The target is an MmcQ/YjbR family DNA-binding protein from Pseudomonadota.

Target sequence: MDEPALRDCALAWPGVSAEIKWQDDLVFSVDAKMFCVLSVRGPQAGRVSFKVDDHRFLELTGQPGFAPAPYLARARWVQVSAPDALPGEQLRMFVRRSYELVRGKLSKRRQRELID

Starting nanobody sequence: QVQLQESGGGLVQPGGSLRLSCAASGFNFSDSYLYWVRQAPEKGLEWVSTIIPEKDNTYYADSVKGRFTVSRDNAKNTLYLQMNSLKPEDAAQYYCAKTSDDDDEPKLIYRGQGTQVTVSS

Predicted complex (target, then binder):
């Protein structure tokens, strides 16, 4: 999955916006809370980061190609070094779950407004 | 109040070794997610390594993997970075760092004043 495909997928979800941050990163947010970061320039270009369930963090970061996202280990973010090596739907499923986890921390009223 | 103080930098020849220390206070050290970062002239901050409280698992940037080892001594509240096989591109100001304890939006990186590592032939 590349940048256009990720945009097409995630921007269709309720409340999602995307913007370039920190010069090099395309950041997807729901209500201004980020859930996916795609590095688009620099030495980390092509890497994707997202939030995972607490119980999956140690399992995932023990696998080749996965590591805690820099500075975000406590927040349970992982970074995938080669997202194109994942089966086509697997990255989408990770990014969708990250969106759901971040959406789930919004107020209950806002969560209901973001139904899909 | 979070305090971090780096030390152990210096001048070393290519292929040499250094051990950096980071003395810490003002937070629960053993339960903390801690980082080494570096900044070379004309460059932004670069993540180098992470140690997490879960089994003290460690993670490294590709550029240092196999050469650098992060560790900590919870009895001394001290974080270490063992740097072996140093290269000219490793020359930088090195910082130990901690994010805020806010789980929802960890924002701030607390860091010390840093310690300079210079690698020259």
């Amino acid at each position: 999955m590349d940048e256009p495909a990720l945009r097409d997928c995630a921007l269709a979800w309720p409340g999602v916006s995307a913007e370039i941050k920190w010069q090099d990163d395309l950041v997807f947010s729901v209500d201004a809370k980020m859930f996916c970061v795609l590095s688009v320039r620099g030495p980390q270009a092509g890497r994707v980061s997202f939030k995972v369930d607490d119980h999956r963090f140690l399992e995932l970061t023990g696998q080749p190609g996965f590591a805690p996202a820099p500075y975000l280990a406590r927040a349970r973010w992982v970074q995938v070094s080669a997202p194109d090596a994942l089966p086509g739907e697997q990255l989408r499923m990770f990014v969708r779950r990250s969106y759901e986890l971040v959406r789930g921390k919004l107020s209950k009223r806002r969560q209901r407004e973001l139904i899909d | 109040q979070v305090q971090l103080q780096e030390s152990g930098g210096g001048l070393v020849q290519p292929g040499g070794s250094l051990r950096l220390s980071c003395a810490a206070s003002g937070f629960n050290f053993s339960d903390s997610y801690l980082y080494w970062v570096r900044q070379a002239p004309e460059k932004g901050l670069e993540w180098v390594s992470t140690i997490i409280p879960e089994k003290d698992n460690t993670y490294y940037a590709d550029s240092v993997k196999g050469r650098f080892t992060v560790s900590r001594d919870n009895a001394k509240n001290t974080l270490y970075l063992q740097m072996n096989s140093l290269k000219p591109e490793d020359a930088a100001q090195y910082y130990c760092a901690k994010t805020s304890d806010d789980d929802d939006e960890p924002k701030l990186i607390y860091r010390g004043q840093g310690t300079q590592v210079t690698v020259s032939s």

Nothing was measured in a lab: the structures are computed, and each effect is a prediction model's assessment of the interface.

Trial 1 applies p.Asn57Ile/p.Ser100Gly/p.Asp104Asn to the nanobody. Asn57 and Ser100 graze target Leu58 and Arg74 respectively, while Asp104 forms a salt bridge with target Lys105. The predicted effect is positive, and this becomes the parent sequence. Ile57 still only brushes Leu58, but Gly100's backbone hydrogen-bonds to Arg74, and Asn104 rests against target Lys33 while bonding to the backbone of target Met34. Either new bond could contribute.

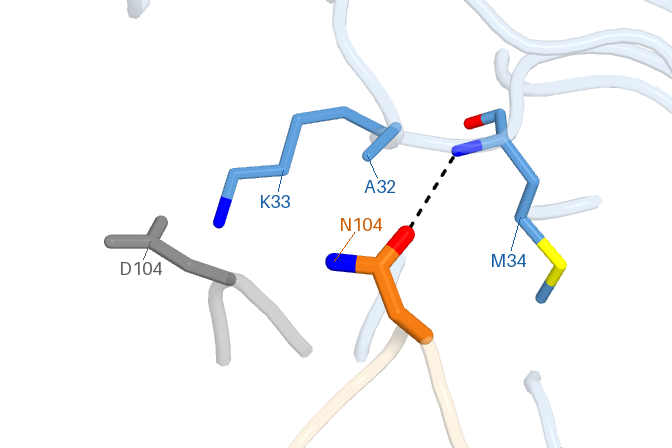
The p.Asp104Asn swap, with the old side chain overlaid in gray, the new one in orange, and target Ala32, Lys33 and Met34 in blue. Here and below, any dashes link polar atoms that lie close in one sampled model; the text follows the consensus of the predictions, so the two can differ.

Trial 2, p.Asp103Val/p.Asn104Val, changes two CDR3 residues: Asp103 lies against target Ala75, and Asn104 engages target Lys33 and Met34. The predicted effect is strongly negative. Both valines make only faint contact, and binder Gly100 loses its bond. Valine's inability to hydrogen-bond through its side chain may be partly responsible.

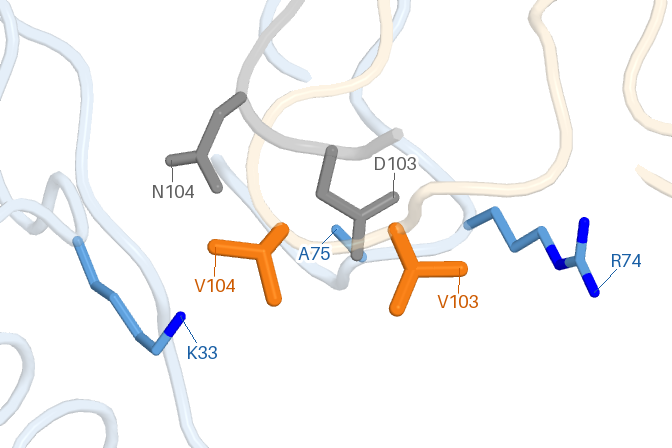
The p.Asp103Val/p.Asn104Val swaps near target Lys33, Arg74 and Ala75.

Trial 3 is p.Tyr59His/p.Asn104Ser. Tyr59 hydrogen-bonds to target Thr61 and touches target Pro68, while Asn104 holds the target's Met34 backbone. The pair has a large negative predicted effect. His59 keeps the packing without the bond, and Ser104, perhaps too short, hardly reaches Met34.

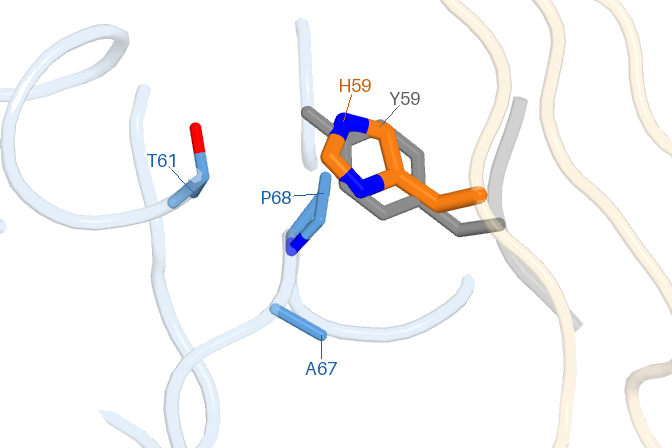
The p.Tyr59His swap beside target Thr61, Ala67 and Pro68.

In trial 4, p.Asp101Trp replaces a salt-bridge partner of target Arg74. The predicted effect is sharply negative, and the nanobody cannot be placed reliably. A bulky ring may not fit this loop, but there are no dependable contacts to check.

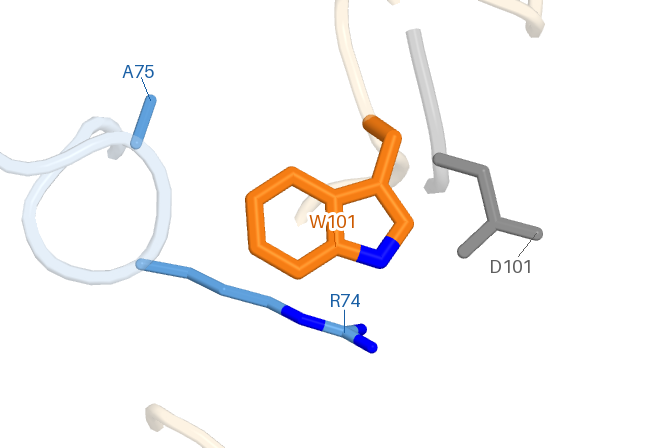
The p.Asp101Trp swap with target Arg74 and Ala75.

Trial 5 combines p.Tyr33Phe/p.Tyr35Arg/p.Asp103Asn. In CDR1, Tyr33 lies against target Ala73 and Arg74 and hydrogen-bonds to target Arg76. Tyr35 meets target Tyr71, and Asp103 meets target Ala75. The prediction is strongly negative. No trustworthy pose emerges, leaving the cause open.

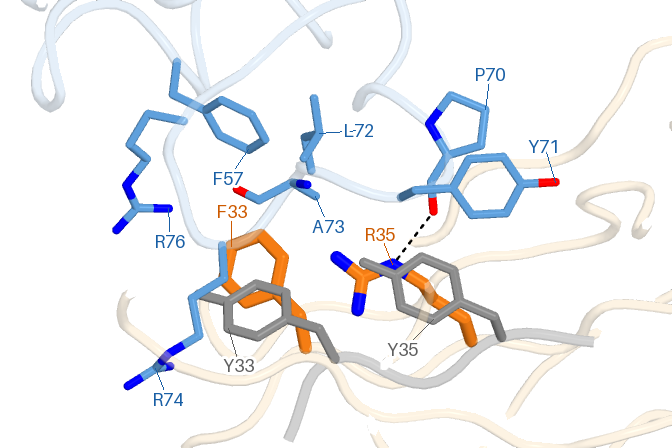
The p.Tyr33Phe/p.Tyr35Arg swaps facing target Tyr71, Ala73, Arg74 and Arg76.

Trial 6 makes p.Gly100Val/p.Asp103Tyr/p.Ile109Thr, at residues that respectively bond to target Arg74, touch target Ala75 and skim target Tyr71. A large negative effect is predicted. Tyr103 still reaches Ala75, but Val100 and Thr109 have no consistent partner. The loop may need glycine's flexibility to make its backbone bond.

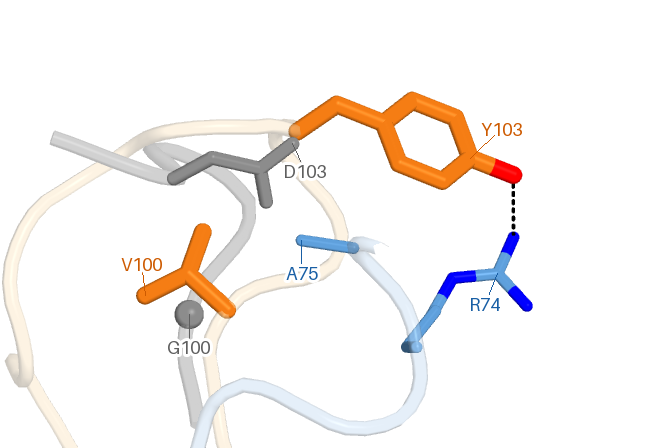
The p.Gly100Val/p.Asp103Tyr swaps near target Arg74 and Ala75.

Trial 7, p.Tyr33Glu/p.Tyr35Lys, puts charges where two rings contact target Tyr71, Ala73, Arg74 and Arg76. Its predicted effect is heavily negative, with no reliable placement. Flexible, charged side chains are probably poor substitutes for aromatic packing here.

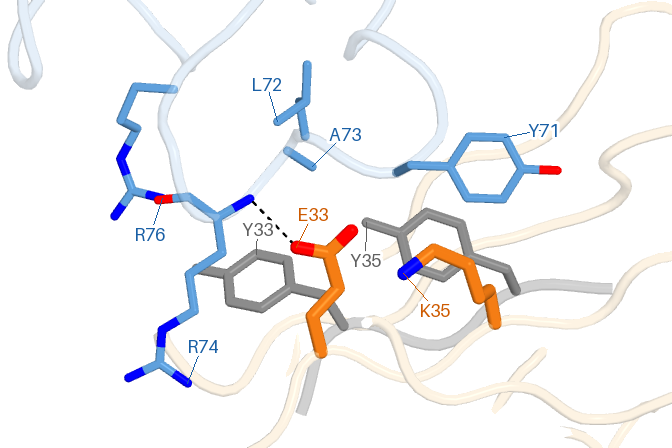
The p.Tyr33Glu/p.Tyr35Lys swaps with target Tyr71 through Arg74, and Arg76.

Trial 8 is p.Tyr35Leu/p.Pro106Phe. Tyr35 leans on target Tyr71, and Pro106 sits against the target's hydrophobic Trp22, Met34 and Leu72. The effect is predicted to be strongly negative. Phe106 keeps those neighbors, but Leu35 shifts to target Pro70, and binder Val37 and Trp47 also lose Tyr71. Looser packing around that ring is a plausible cause.

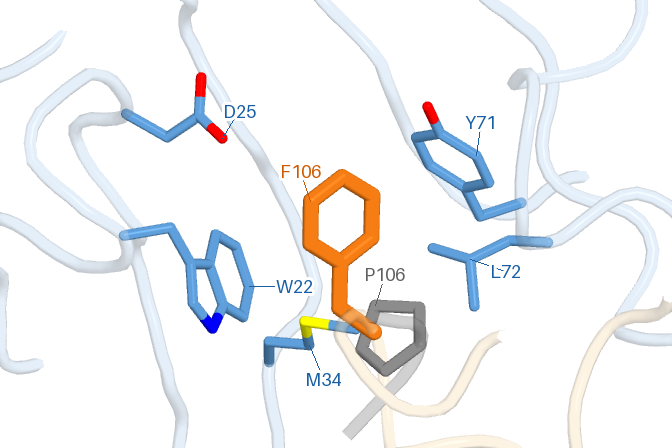
The p.Pro106Phe swap among target Trp22, Met34 and Leu72.

In trial 9, p.Thr99Asp alters a residue resting on target Tyr71. The predicted effect is positive, and the swap joins the parent sequence. Asp99 presses against target Arg74 and forms a salt bridge with it, while binder Asp101 gives up its own. Position 99 may be the better place from which to meet that positive charge.

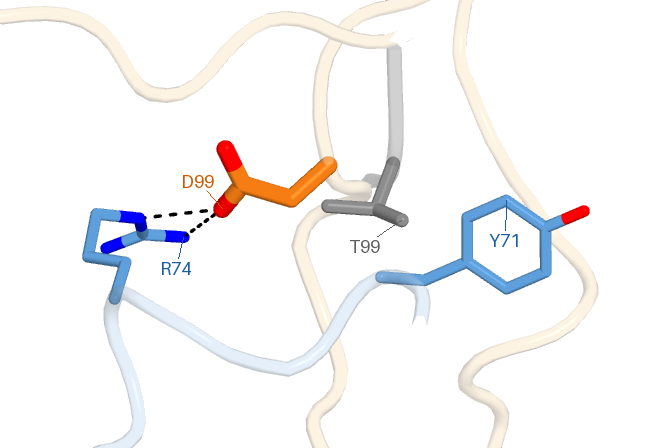
The p.Thr99Asp swap beside target Tyr71 and Arg74.

Trial 10, p.Pro106Ile, changes only the proline facing target Trp22, Met34 and Leu72. The prediction turns sharply negative. Isoleucine touches the same residues, yet binder Trp47 loses target Tyr71 and binder Asp62 loses its salt bridge to target Arg47. Proline's rigid ring likely shapes the loop in a way that seats the whole nanobody.

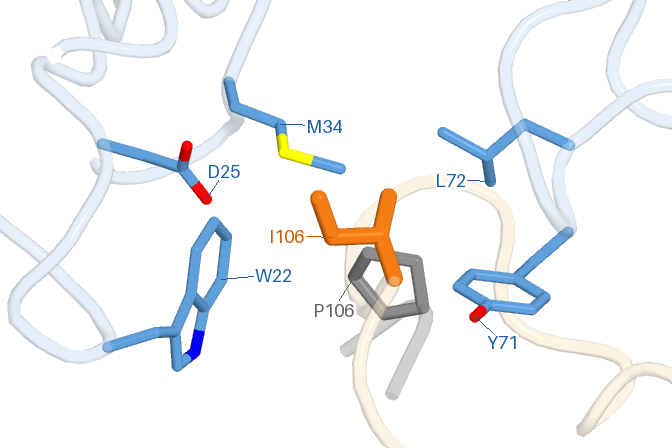
The p.Pro106Ile swap among target Trp22, Met34 and Leu72.

Trial 11 makes p.Asn104Asp, where asparagine touches target Lys33 and bonds to the target's Met34 backbone. The predicted effect is large and negative. Asp104 gains a salt bridge with Lys33 but loses the backbone bond. An amide can donate a hydrogen bond and a carboxylate cannot, which seems to matter more here than pairing charges.

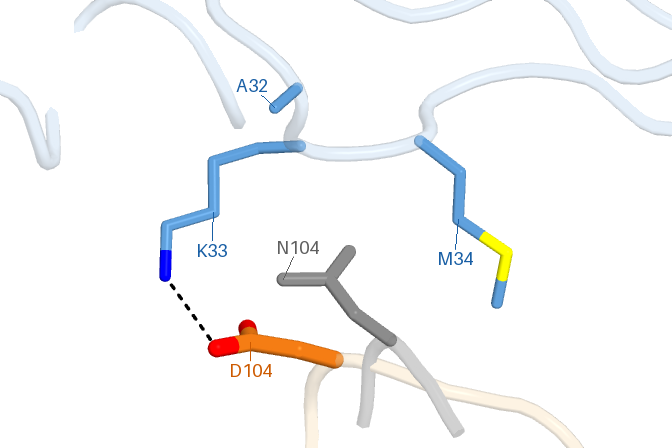
The p.Asn104Asp swap near target Ala32, Lys33 and Met34.

Trial 12 applies p.Tyr33Arg/p.Glu54Asp/p.Ile109Leu. Tyr33 and Glu54 both engage target Arg76, Glu54 also touches target Leu58, and Ile109 lies against target Tyr71. Together the swaps have a strongly negative predicted effect, and the pose is uncertain. Repulsion between Arg33 and the target's arginines is one possibility.

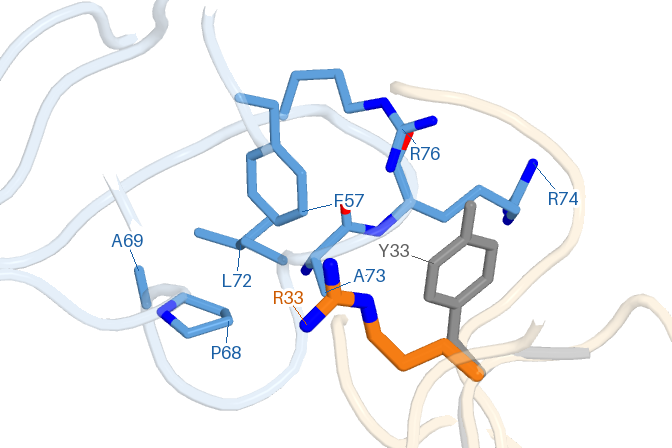
The p.Tyr33Arg swap overlaid on the parent's pose, near target Ala73, Arg74 and Arg76.

Trial 13, p.Asp99Thr/p.Ile109Gly, replaces the acid paired with target Arg74 and the isoleucine against target Tyr71. The predicted effect is steeply negative. Thr99 returns to Tyr71, binder Asp101 resumes its salt bridge, and Gly109 makes no lasting contact. Undoing trial 9 probably costs something, and removing a hydrophobic side chain may add to it.

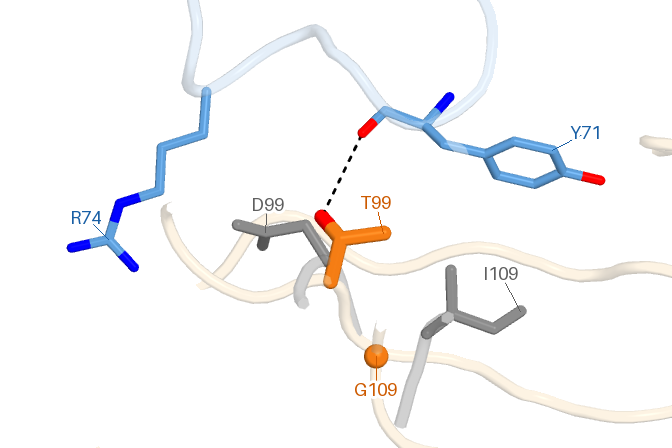
The p.Asp99Thr/p.Ile109Gly swaps with target Tyr71 and Arg74.

Trial 14 is p.Tyr33Phe/p.Tyr35Leu. Tyr33 bonds to target Arg76, while Tyr35 touches target Tyr71 and, in this parent, bonds to the target's Ala73 backbone. The predicted effect is negative, though milder than for the charged replacements. Phe33 keeps its packing and Leu35 meets target Pro70 and Tyr71, but both bonds vanish. Nonpolar contact appears to do only part of the tyrosines' job.

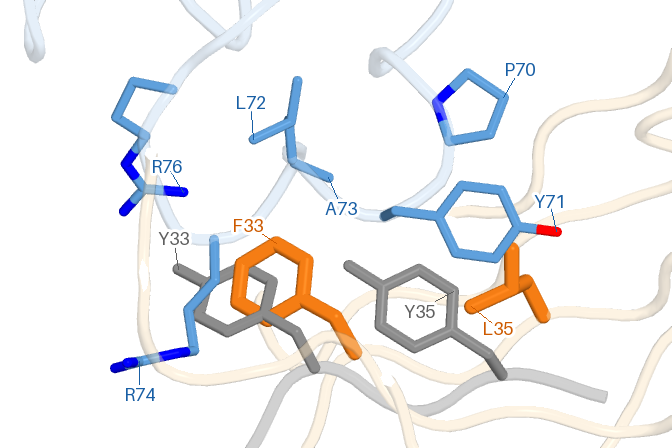
The p.Tyr33Phe/p.Tyr35Leu swaps facing target Pro70 through Arg74, and Arg76.

In trial 15, p.Leu108Arg changes a residue with no stable target contact. The predicted effect is roughly neutral, so the parent sequence stays. Arginine finds no partner either, which likely explains the tolerance.

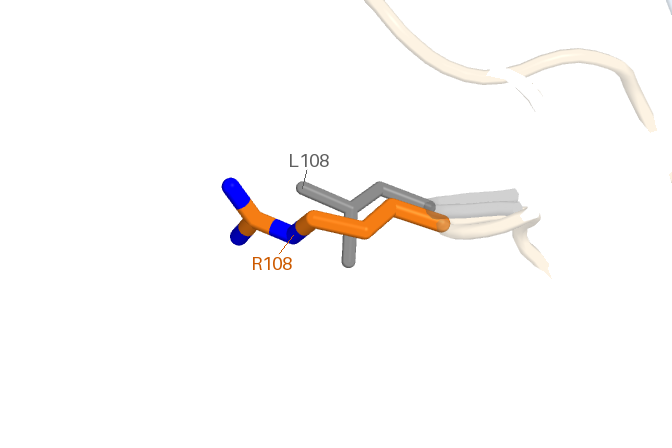
The p.Leu108Arg swap, with no target residue close enough to draw.

Trial 16 combines p.Tyr33Asp/p.Asp103Val/p.Pro106Val, at residues whose target partners include Arg76, Ala75 and Trp22, respectively. A strongly negative effect is predicted. With no credible pose, the loss cannot be traced to any one swap.

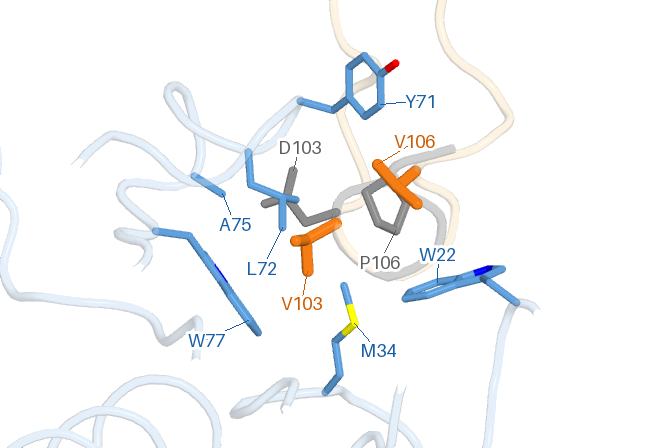
The p.Asp103Val/p.Pro106Val swaps near target Trp22, Met34, Leu72 and Ala75.

Trial 17 makes p.Ile57Arg/p.Asp99Glu. Ile57 has no consistent contact, and Asp99 pairs with target Arg74. The predicted effect is positive, and both swaps enter the parent sequence. Arg57 hydrogen-bonds to the target's Leu58 backbone. Glu99 lies against target Tyr71 and Leu72, trading the salt bridge for bonds to the backbone of target Leu72, Ala73 and Arg74. Longer side chains may bring these backbone groups within reach, though the two contributions are not separated.

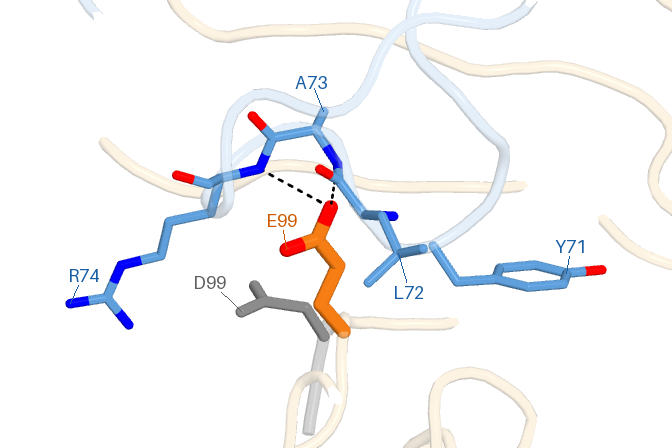
The p.Asp99Glu swap beside target Tyr71, Leu72, Ala73 and Arg74.

Trial 18 is p.Arg57Ile/p.Pro106Met, replacing the arginine bonded to target Leu58 and the proline against target Trp22, Met34 and Leu72. The prediction is strongly negative. Ile57 merely grazes Leu58, Met106 exchanges target Met34 for target Val37, and binder Asp62 loses its salt bridge. Both the missing bond and a more flexible loop could be responsible.

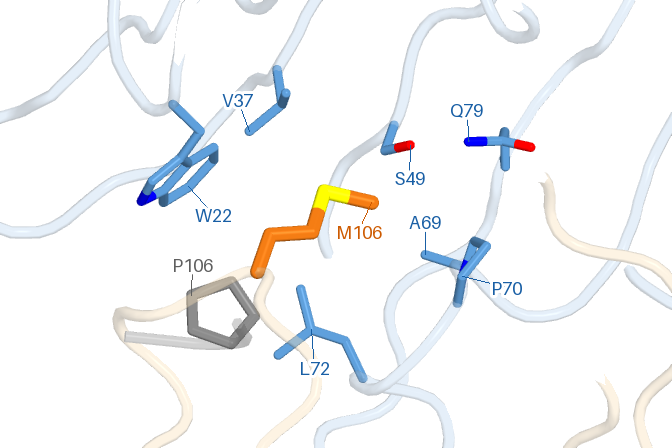
The p.Pro106Met swap among target Trp22, Val37 and Leu72.

The best design is that of trial 17, which differs from the start by p.Asn57Arg/p.Thr99Glu/p.Ser100Gly/p.Asp104Asn. It ranks far above the starting nanobody, and its interface is predicted with confidence.

Final sequence: QVQLQESGGGLVQPGGSLRLSCAASGFNFSDSYLYWVRQAPEKGLEWVSTIIPEKDRTYYADSVKGRFTVSRDNAKNTLYLQMNSLKPEDAAQYYCAKEGDDDNEPKLIYRGQGTQVTVSS

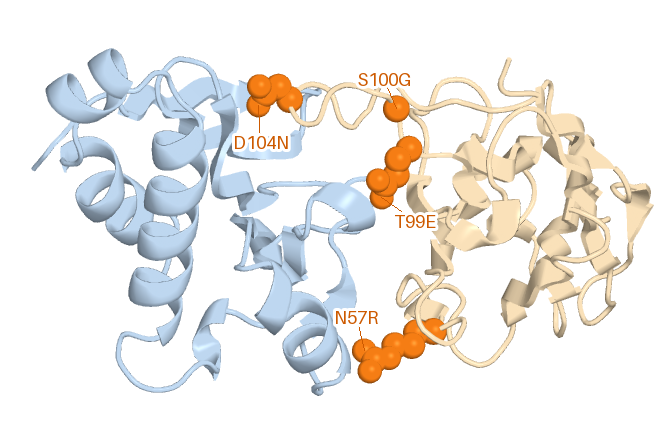
The final complex, with the target in pale blue, the binder in pale orange and the side chains that differ from the start as orange spheres.

The predictions favor a binder that surrounds the target's Pro70 to Arg76 stretch. Binder Tyr35, Val37, Trp47 and Ile109 supply aromatic and hydrophobic surfaces around target Tyr71, while binder Tyr33 and Glu54 hold target Arg76. Further out, binder Tyr59 meets target Thr61, and binder Asp62 pairs with target Arg47.

They also favor hydrogen bonds to the target's backbone. On the binder, single swaps support an amide at 104, an acid at 99 and proline at 106. The case for Glu99 with Arg57, and for Gly100, rests on combined swaps. What to avoid, by these predictions, is charge in place of binder Tyr33 and Tyr35, tryptophan at 101, an acid at 104, and other hydrophobic residues at 106, even those that touch the same target patch as proline.